# Side-chain changes in a nanobody directed at ClpS

The site addressed here on ClpS, the ATP-dependent Clp protease adapter protein of Gammaproteobacteria, mixes methionines and aromatic rings with acidic side chains on a largely helical surface. A binder has to cover the nonpolar groups without stripping water from polar ones and leaving them unpaired.

No binder described here has been made or assayed, and all structures and binding effects are predictions.

Target sequence: MNDSTFSDPEQQEDLAVEELEEQVKPPPLYRVVIMNDDYTPMEFVVHVLETFFGMDFDKAYRIMMTVHTTGKGVVGMYPKDIAETKSEQVNSYARQNGHPLLTTVEKTE

Starting nanobody (VHH): QVQLQESGGGLVQAGGSLRLSCAASGSISSSSFLTWYRQAPGKQREWVATMMGSGRKQYASSVEGRFTLSRDNAKNTVYLQMNSLKPEDTAVYYCNLLQDFEQYWGQGTQVTVSS

The predicted pose of the binder on its target:
Amino acid sequence: MNDSTFSDPEQQEDLAVEELEEQVKPPPLYRVVIMNDDYTPMEFVVHVLETFFGMDFDKAYRIMMTVHTTGKGVVGMYPKDIAETKSEQVNSYARQNGHPLLTTVEKTE
Amino acid sequence: QVQLQESGGGLVQAGGSLRLSCAASGSISSSSFLTWYRQAPGKQREWVATMMGSGRKQYASSVEGRFTLSRDNAKNTVYLQMNSLKPEDTAVYYCNLLQDFEQYWGQGTQVTVSS
């Protein structure tokens, strides 16, 4: 990605060098994973996917079926703090509505 | 075990209307999805619309505003009212029921829209 806001016209070998040892490393991404269970209504799972992960209905429906078929499904990838927040929001929302639906957060590798 | 029977297909002029029916052999639960798909020759099956057991409805953007889902719980039947039909709507229309984590398919009904 070209970042035109970062142009370094500064001195390259200056003793008062503001040269930092900067390693461009993207933040590690974490997967939010939705777990299958036999009690949460399928329609609630679709609703969660639409509401918390921005999926349109067709995608949410397909992911819900994948979760049922394989036991779990990845529903998003985010920096750690965001992934944890989304997972906590979903789990709390499910409990508020009387459902055992569980999401977890996994580090990508 | 649920059996599904589609009906209501046929030949219609562009701009016309048809009503498809999907009749289920047993009760459709409040946690089910009844979905219409369509498949034109040589194309992948396309999602058209879904009626959820709660009564919530969703439509593909290509049909929204022209197609309307409704149901008759006493007859265990979901209807797809198709208005302002276009030649592009020509396909075999299938109903699918997802209930208790099982999928059931009808045999399909042909819809042909002539110009």

Numbering is sequential along each chain and follows no antibody scheme. Each step changes the binder and compares it with the baseline, the best design up to that point.

## 1. L98F

With L98F included, the binder is predicted to outbind the starting design. In CDR3, L98 lies against target M42, Y61 and M65. F98 keeps M65 and trades the others for M64, H68 and T69. Elsewhere, binder F33 loses target V46 and F57, and binder F101 loses M42. The broad ring probably fits this methionine and histidine surface well enough to outweigh those losses. L98F enters the baseline.

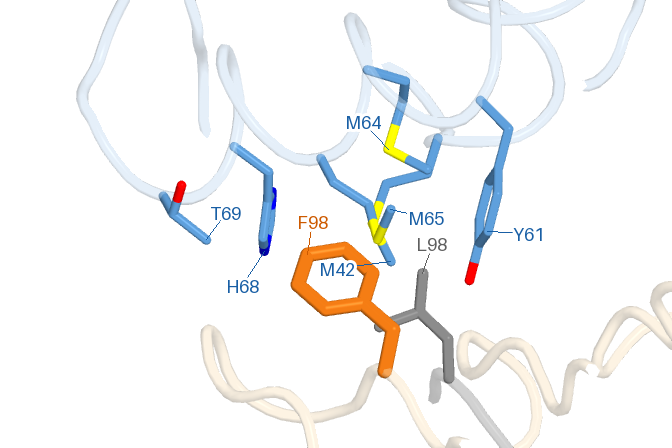
L98F, with the old side chain in gray, the new one in orange and target M42, Y61, M64, M65, H68 and T69 in blue. In every panel, a dashed line is a polar contact in that particular model; the discussion ignores those that don't recur across predictions.

## 2. F33M

F33M gives a much worse binder in the prediction. In the baseline, F33 of CDR1 sits among target M42, E43, Y61 and M64, whereas the variant cannot be placed reliably. Methionine is also nonpolar, so the loss suggests that the site needs the shape and rigidity of the ring. F33 stays.

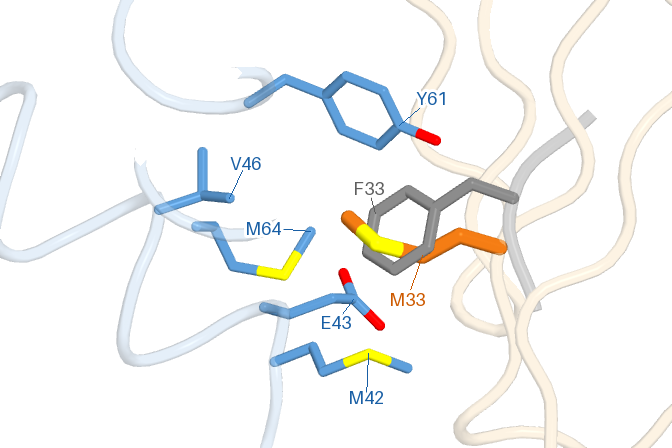
F33M beside target M42, E43, V46, Y61 and M64.

## 3. T50W+F98L

Predicted engagement of the target by the T50W+F98L variant falls sharply, and no dependable complex emerges. Binder T50, in CDR2, normally rests against target F57, where tryptophan may be too bulky. F98L also undoes the gain of step 1, so the loss relative to the baseline cannot be assigned to T50W alone. Neither change is kept.

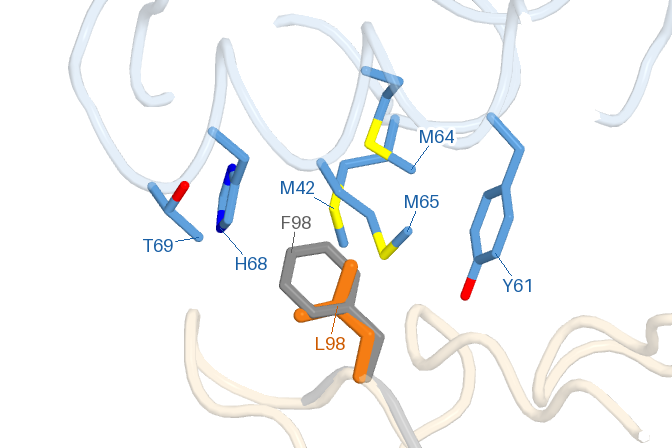
F98L near target M64, M65, H68 and T69, with the variant overlaid on the baseline pose.

## 4. R56K

As long as R56K is present, the binder is expected to fall far short of the baseline. R56 of CDR2 forms a salt bridge with target E50 in the starting design, but now only grazes E43. Lysine preserves the charge, yet the variant has no well-defined binding mode. So slight a contact does not explain so large a loss. R56 is retained.

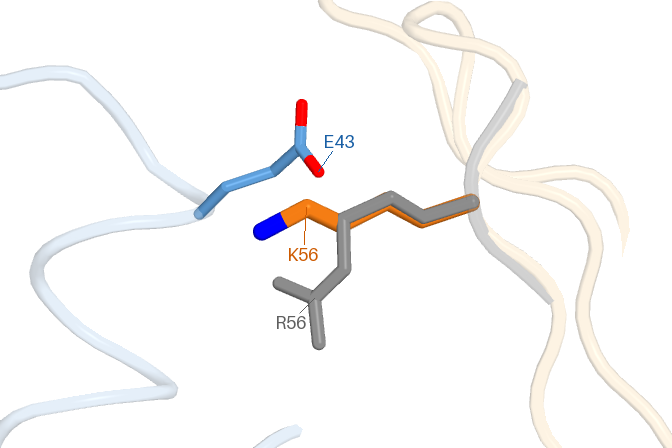
R56K near target E43, with the variant superposed on the baseline pose.

## 5. F33E

F33E yields a far weaker predicted binder, whose position on the target is unresolved. The change replaces the ring that contacts target M42, E43, Y61 and M64 with a carboxylate. Burying that charge among nonpolar groups and next to another glutamate would probably add to the cost of losing the ring. The baseline is unchanged.

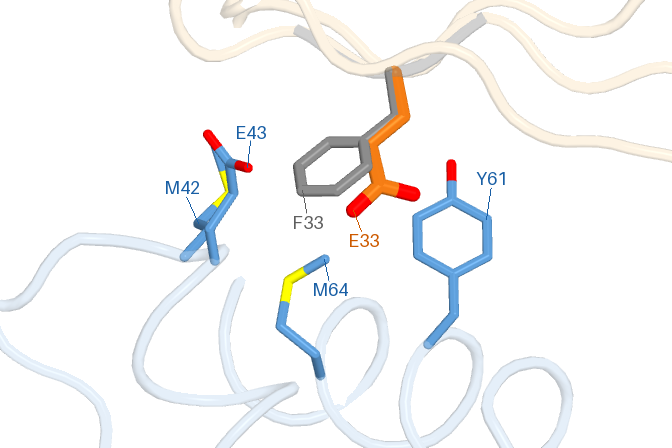
F33E among target M42, E43, Y61 and M64, with the variant placed in the baseline pose.

## 6. F98R

Modelled binding drops steeply with F98R. Binder F98 covers target M64, M65, H68 and T69, but the arginine variant finds no trustworthy placement. None of those residues offers a countercharge, and a flexible, strongly hydrated side chain is probably a poor substitute for the phenyl ring. F98 remains.

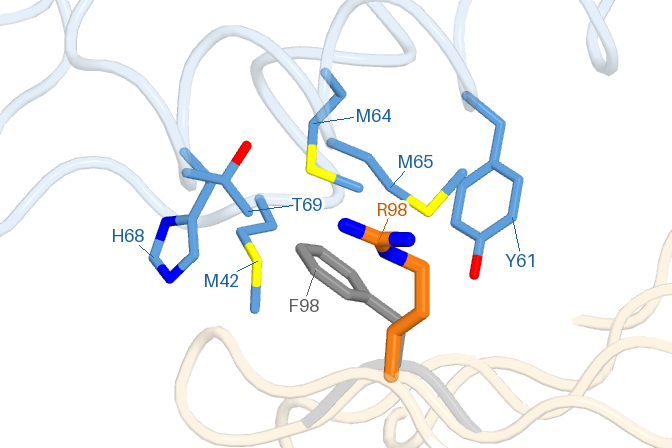
F98R beside target M64, M65, H68 and T69, with the variant overlaid on the baseline pose.

## 7. S54D

A binder carrying S54D is predicted to underperform the baseline by a wide margin. S54, in CDR2, hydrogen-bonds to target E43, while the variant's geometry is uncertain. Aspartate normally cannot donate a side-chain hydrogen bond, so it would remove that interaction and bring like charges together. The change is discarded.

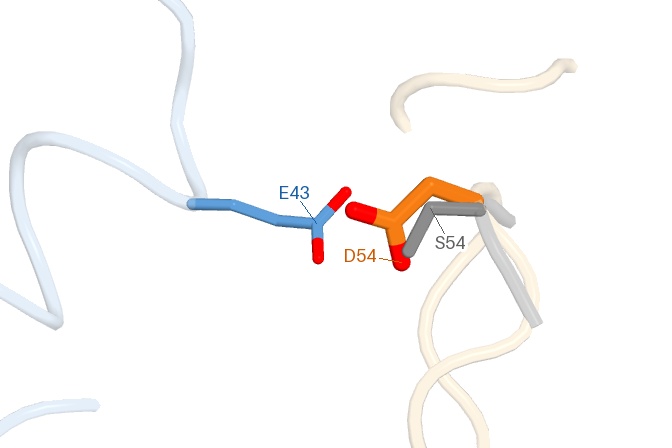
S54D next to target E43, with the variant superposed on the baseline pose.

## 8. R56Y

R56Y makes a much poorer binder by prediction, with no credible docked arrangement. As in step 4, the baseline's marginal contact between binder R56 and target E43 does not account for the result. Neither another cation nor an aromatic ring substitutes, which may point to a role for the guanidinium group on this acidic surface. R56 stays.

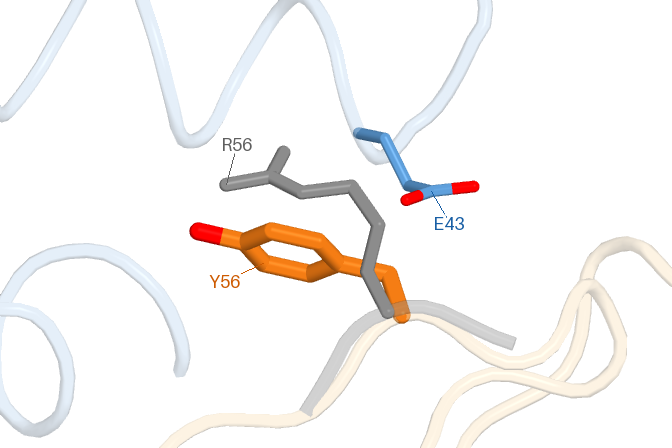
R56Y near target E43, with the variant placed in the baseline pose.

## 9. F33L+F98M

Computed engagement wanes greatly for F33L+F98M, and the complex is no longer well determined. Binder F33 contacts target M42, E43, Y61 and M64, and binder F98 contacts M64, M65, H68 and T69. Both rings give way to nonpolar, nonaromatic chains. Their effects cannot be separated, but hydrophobicity alone appears insufficient for this pair of positions. Both phenylalanines are kept.

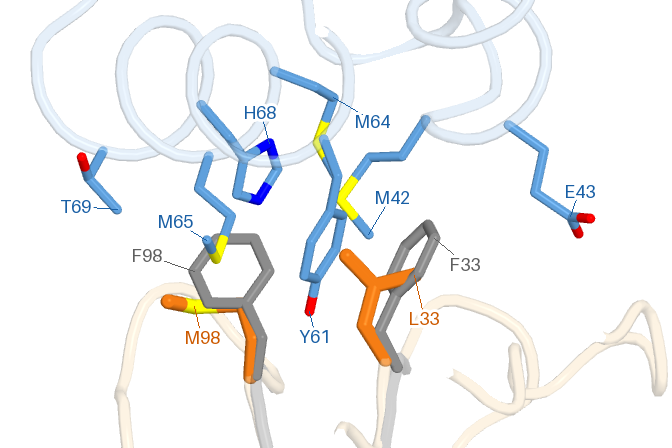
F33L+F98M against target M42, E43, Y61, M64, M65, H68 and T69, with the variant overlaid on the baseline pose.

## 10. S54A

With S54A, the binder is expected to trail the baseline badly. Alanine removes only the hydroxyl that bonds to target E43, yet the variant cannot be positioned with confidence. Because it adds neither bulk nor charge, the result suggests that the hydrogen bond itself matters and that repulsion need not be the whole explanation for step 7. S54 is retained.

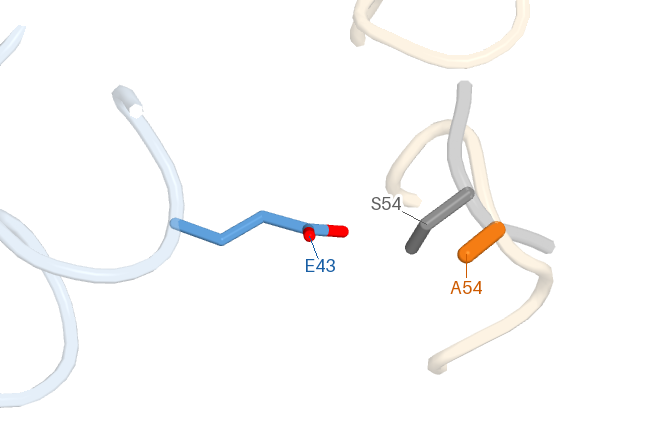
S54A beside target E43.

## 11. S31D

S31D gives a better predicted binder. In CDR1, S31 only brushes target M42, whereas D31 lies against P41 and M42 and hydrogen-bonds to the backbone of M42 and E43. These residues begin a helix, where exposed backbone NH groups suit a carboxylate. This capping probably outweighs the nearby like charge of E43.

Binder F33 also regains target V46 and binder F98 reaches M42, while F98 loses T69 and binder Q103 loses M65. The baseline becomes L98F+S31D.

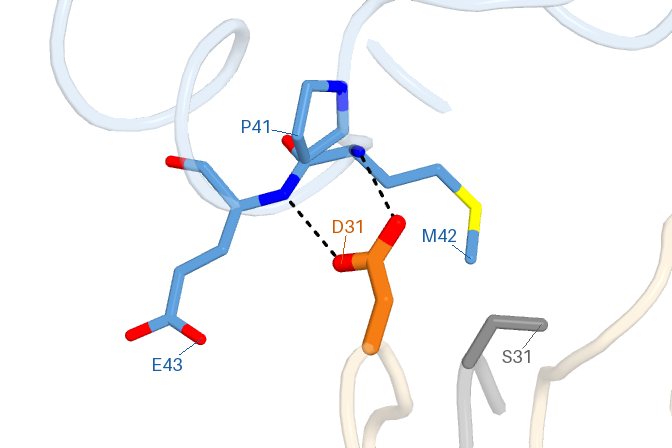
S31D at target P41, M42 and E43.

## 12. D31F

Predicted engagement declines steeply with D31F. The backbone hydrogen bonds from D31 to target M42 and E43 disappear, as does the contact with P41, and F31 makes only glancing contact with M42. Binder F33 again loses target V46. Removing the charge near E43 evidently does not compensate, which supports the inference that this position needs a hydrogen-bond acceptor. D31 stays.

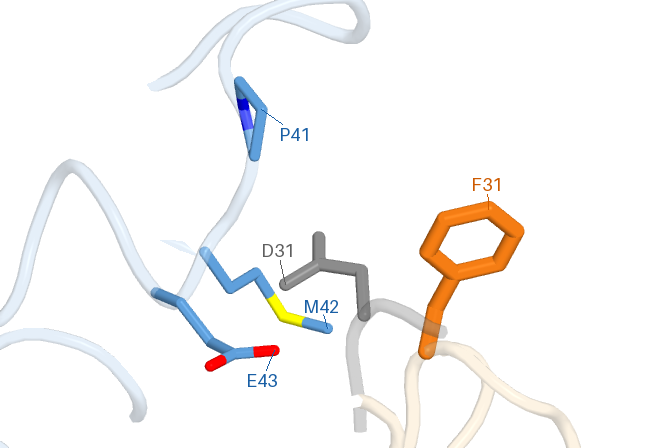
D31F at target P41, M42 and E43.

## 13. F33D

As long as F33D is included, the binder is predicted to bind far less well than the baseline. F33 now spans target M42, E43, V46, Y61 and M64, and its replacement leaves no reliable model of the complex. The side chain that is favored at position 31 would here face mostly nonpolar groups, and is probably both too short and too polar. F33 is kept.

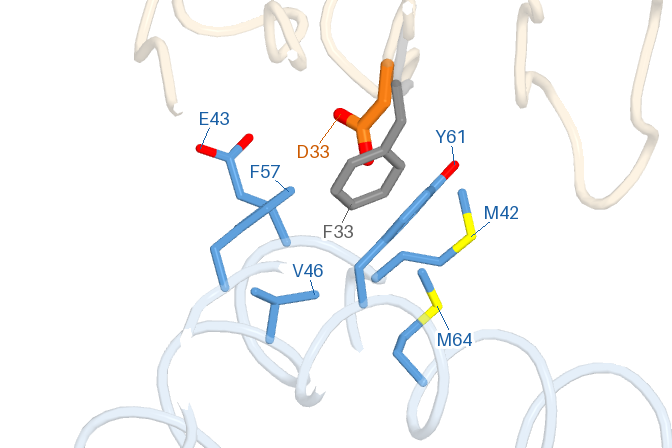
F33D among target M42, E43, V46, F57, Y61 and M64, with the variant superposed on the baseline pose.

## 14. Q99W

Q99W produces a worse binder in the model. Q99 of CDR3 makes a faint contact with target M42, and W99 makes no persistent contact at all. The larger ring therefore adds no interface. It may disturb the loop that presents F98, but the contacts do not establish a cause. Q99 remains.

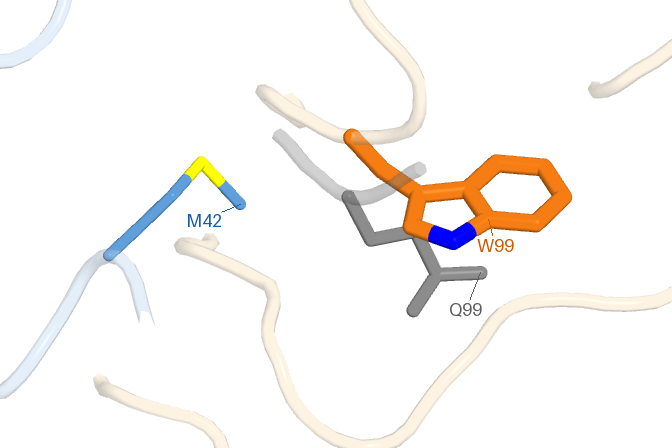
Q99W near target M42.

## 15. D100N+F101Y

Computed engagement of the target strengthens with D100N+F101Y, both in CDR3. Y101 keeps the contact that F101 makes with target H68 and adds hydrogen bonds to N36 and D38, in a target loop. Position 100 has no lasting target contact as either aspartate or asparagine.

The added hydroxyl is a plausible source of the gain, but removing a negative charge near an acidic target may also help, and no variant separates the two. Both changes join L98F+S31D in the baseline.

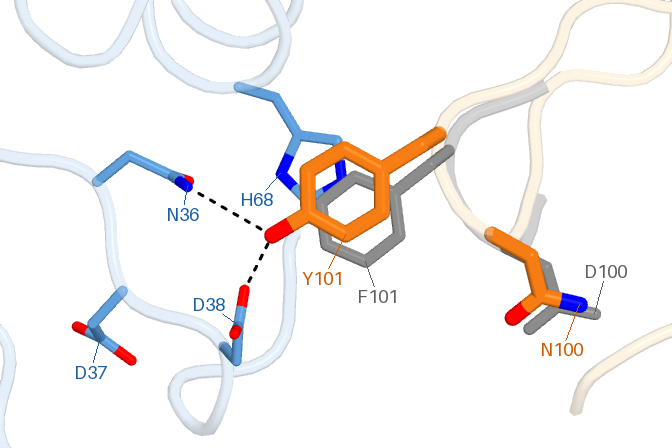
D100N+F101Y near target N36, D37, D38 and H68.

## 16. S54Y

With S54Y in place, the binder is expected to lag far behind the baseline. S54 now hydrogen-bonds to target E43 through both its side chain and a backbone interaction, whereas Y54 scarcely reaches it. Binder R56 gains a salt bridge with E43 and binder D31 no longer lies near that charge, but binder Y101 loses its bond to target N36. Tyrosine probably holds its hydroxyl too far out to replace that of serine. S54 stays.

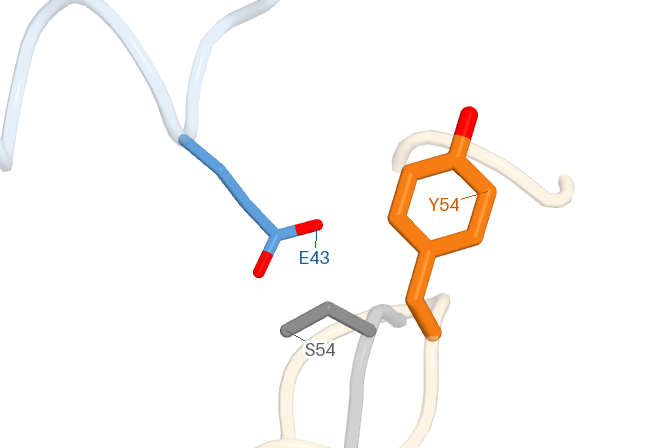
S54Y beside target E43.

## 17. Q58N

Q58N leaves predicted binding about the same. In CDR2, both Q58 and the shorter N58 rest against target F57, and binder G53 gains a backbone hydrogen bond to target E43 without evident benefit. Either amide appears adequate for this contact. The baseline keeps Q58.

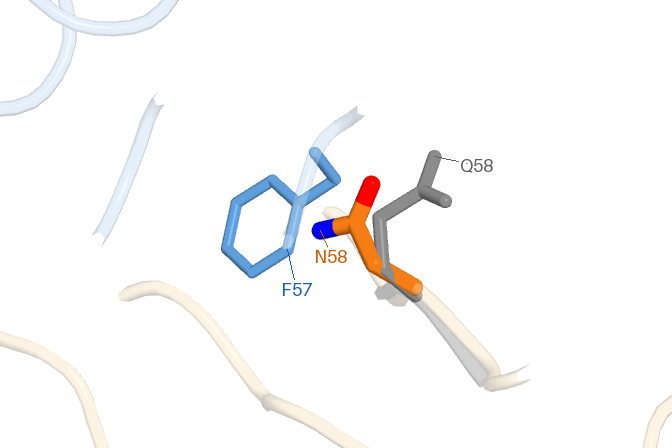
Q58N against target F57.

## 18. R56Y+F98D

Modelled engagement by the R56Y+F98D variant is greatly reduced, and the binder adopts a different pose. In the baseline, binder R56 forms a salt bridge with target E50, and binder F98 contacts M42, Y61, M64, M65 and H68. Neither Y56 nor D98 maintains a target contact. R56Y is unfavorable alone in step 8, as is a charge at position 98 in step 6, so both changes may contribute. Neither is adopted.

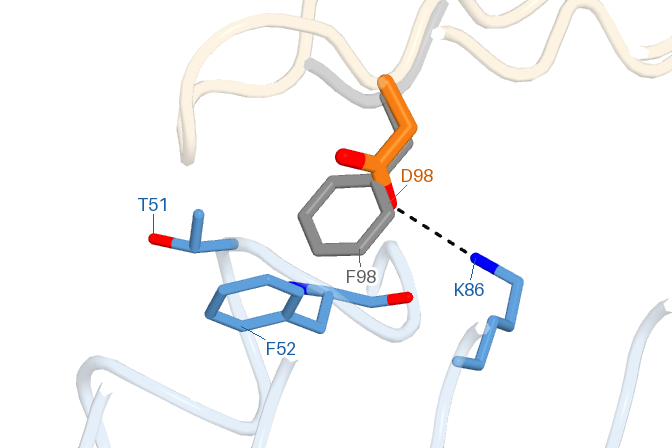
F98D with target T51, F52 and K86, showing the baseline binder overlaid on the variant's pose.

## Final design and requirements of the site

The best design is that of step 15, S31D+L98F+D100N+F101Y. It is predicted to bind far better than the starting nanobody, and its interface is modelled with confidence.

Final sequence: QVQLQESGGGLVQAGGSLRLSCAASGSISSDSFLTWYRQAPGKQREWVATMMGSGRKQYASSVEGRFTLSRDNAKNTVYLQMNSLKPEDTAVYYCNLFQNYEQYWGQGTQVTVSS

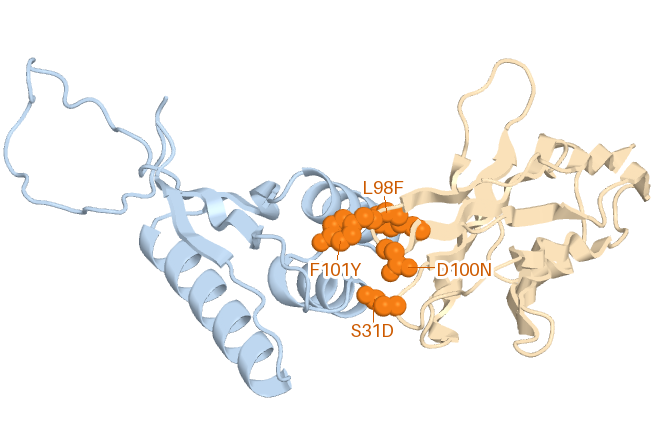
The final complex, with the target in pale blue, the binder in pale orange and the side chains that differ from the start as orange spheres.

The predictions favor an aromatic core, with binder F33 and F98 covering the target surface formed by M42, V46, Y61, M64, M65 and H68. Beside it, binder W47, T50, M52 and Q58 surround target F57, and position 58 tolerates a shorter amide.

Around this core, they favor precisely placed polar groups on the binder: aspartate at 31 for the backbone of target M42 and E43, serine at 54 for E43, and arginine at 56, which pairs with E50 in the final model. Tyrosine at 101 reaches target N36 and D38, although its benefit is seen only together with N100.

The predictions disfavor charged or nonaromatic residues at binder positions 33 and 98, replacement of S54 or R56, and large rings at 31, 99 and possibly 50. Overall, they favor rings where the target offers a broad nonpolar surface, and hydrogen-bonding groups of matching length where it exposes backbone or carboxylates.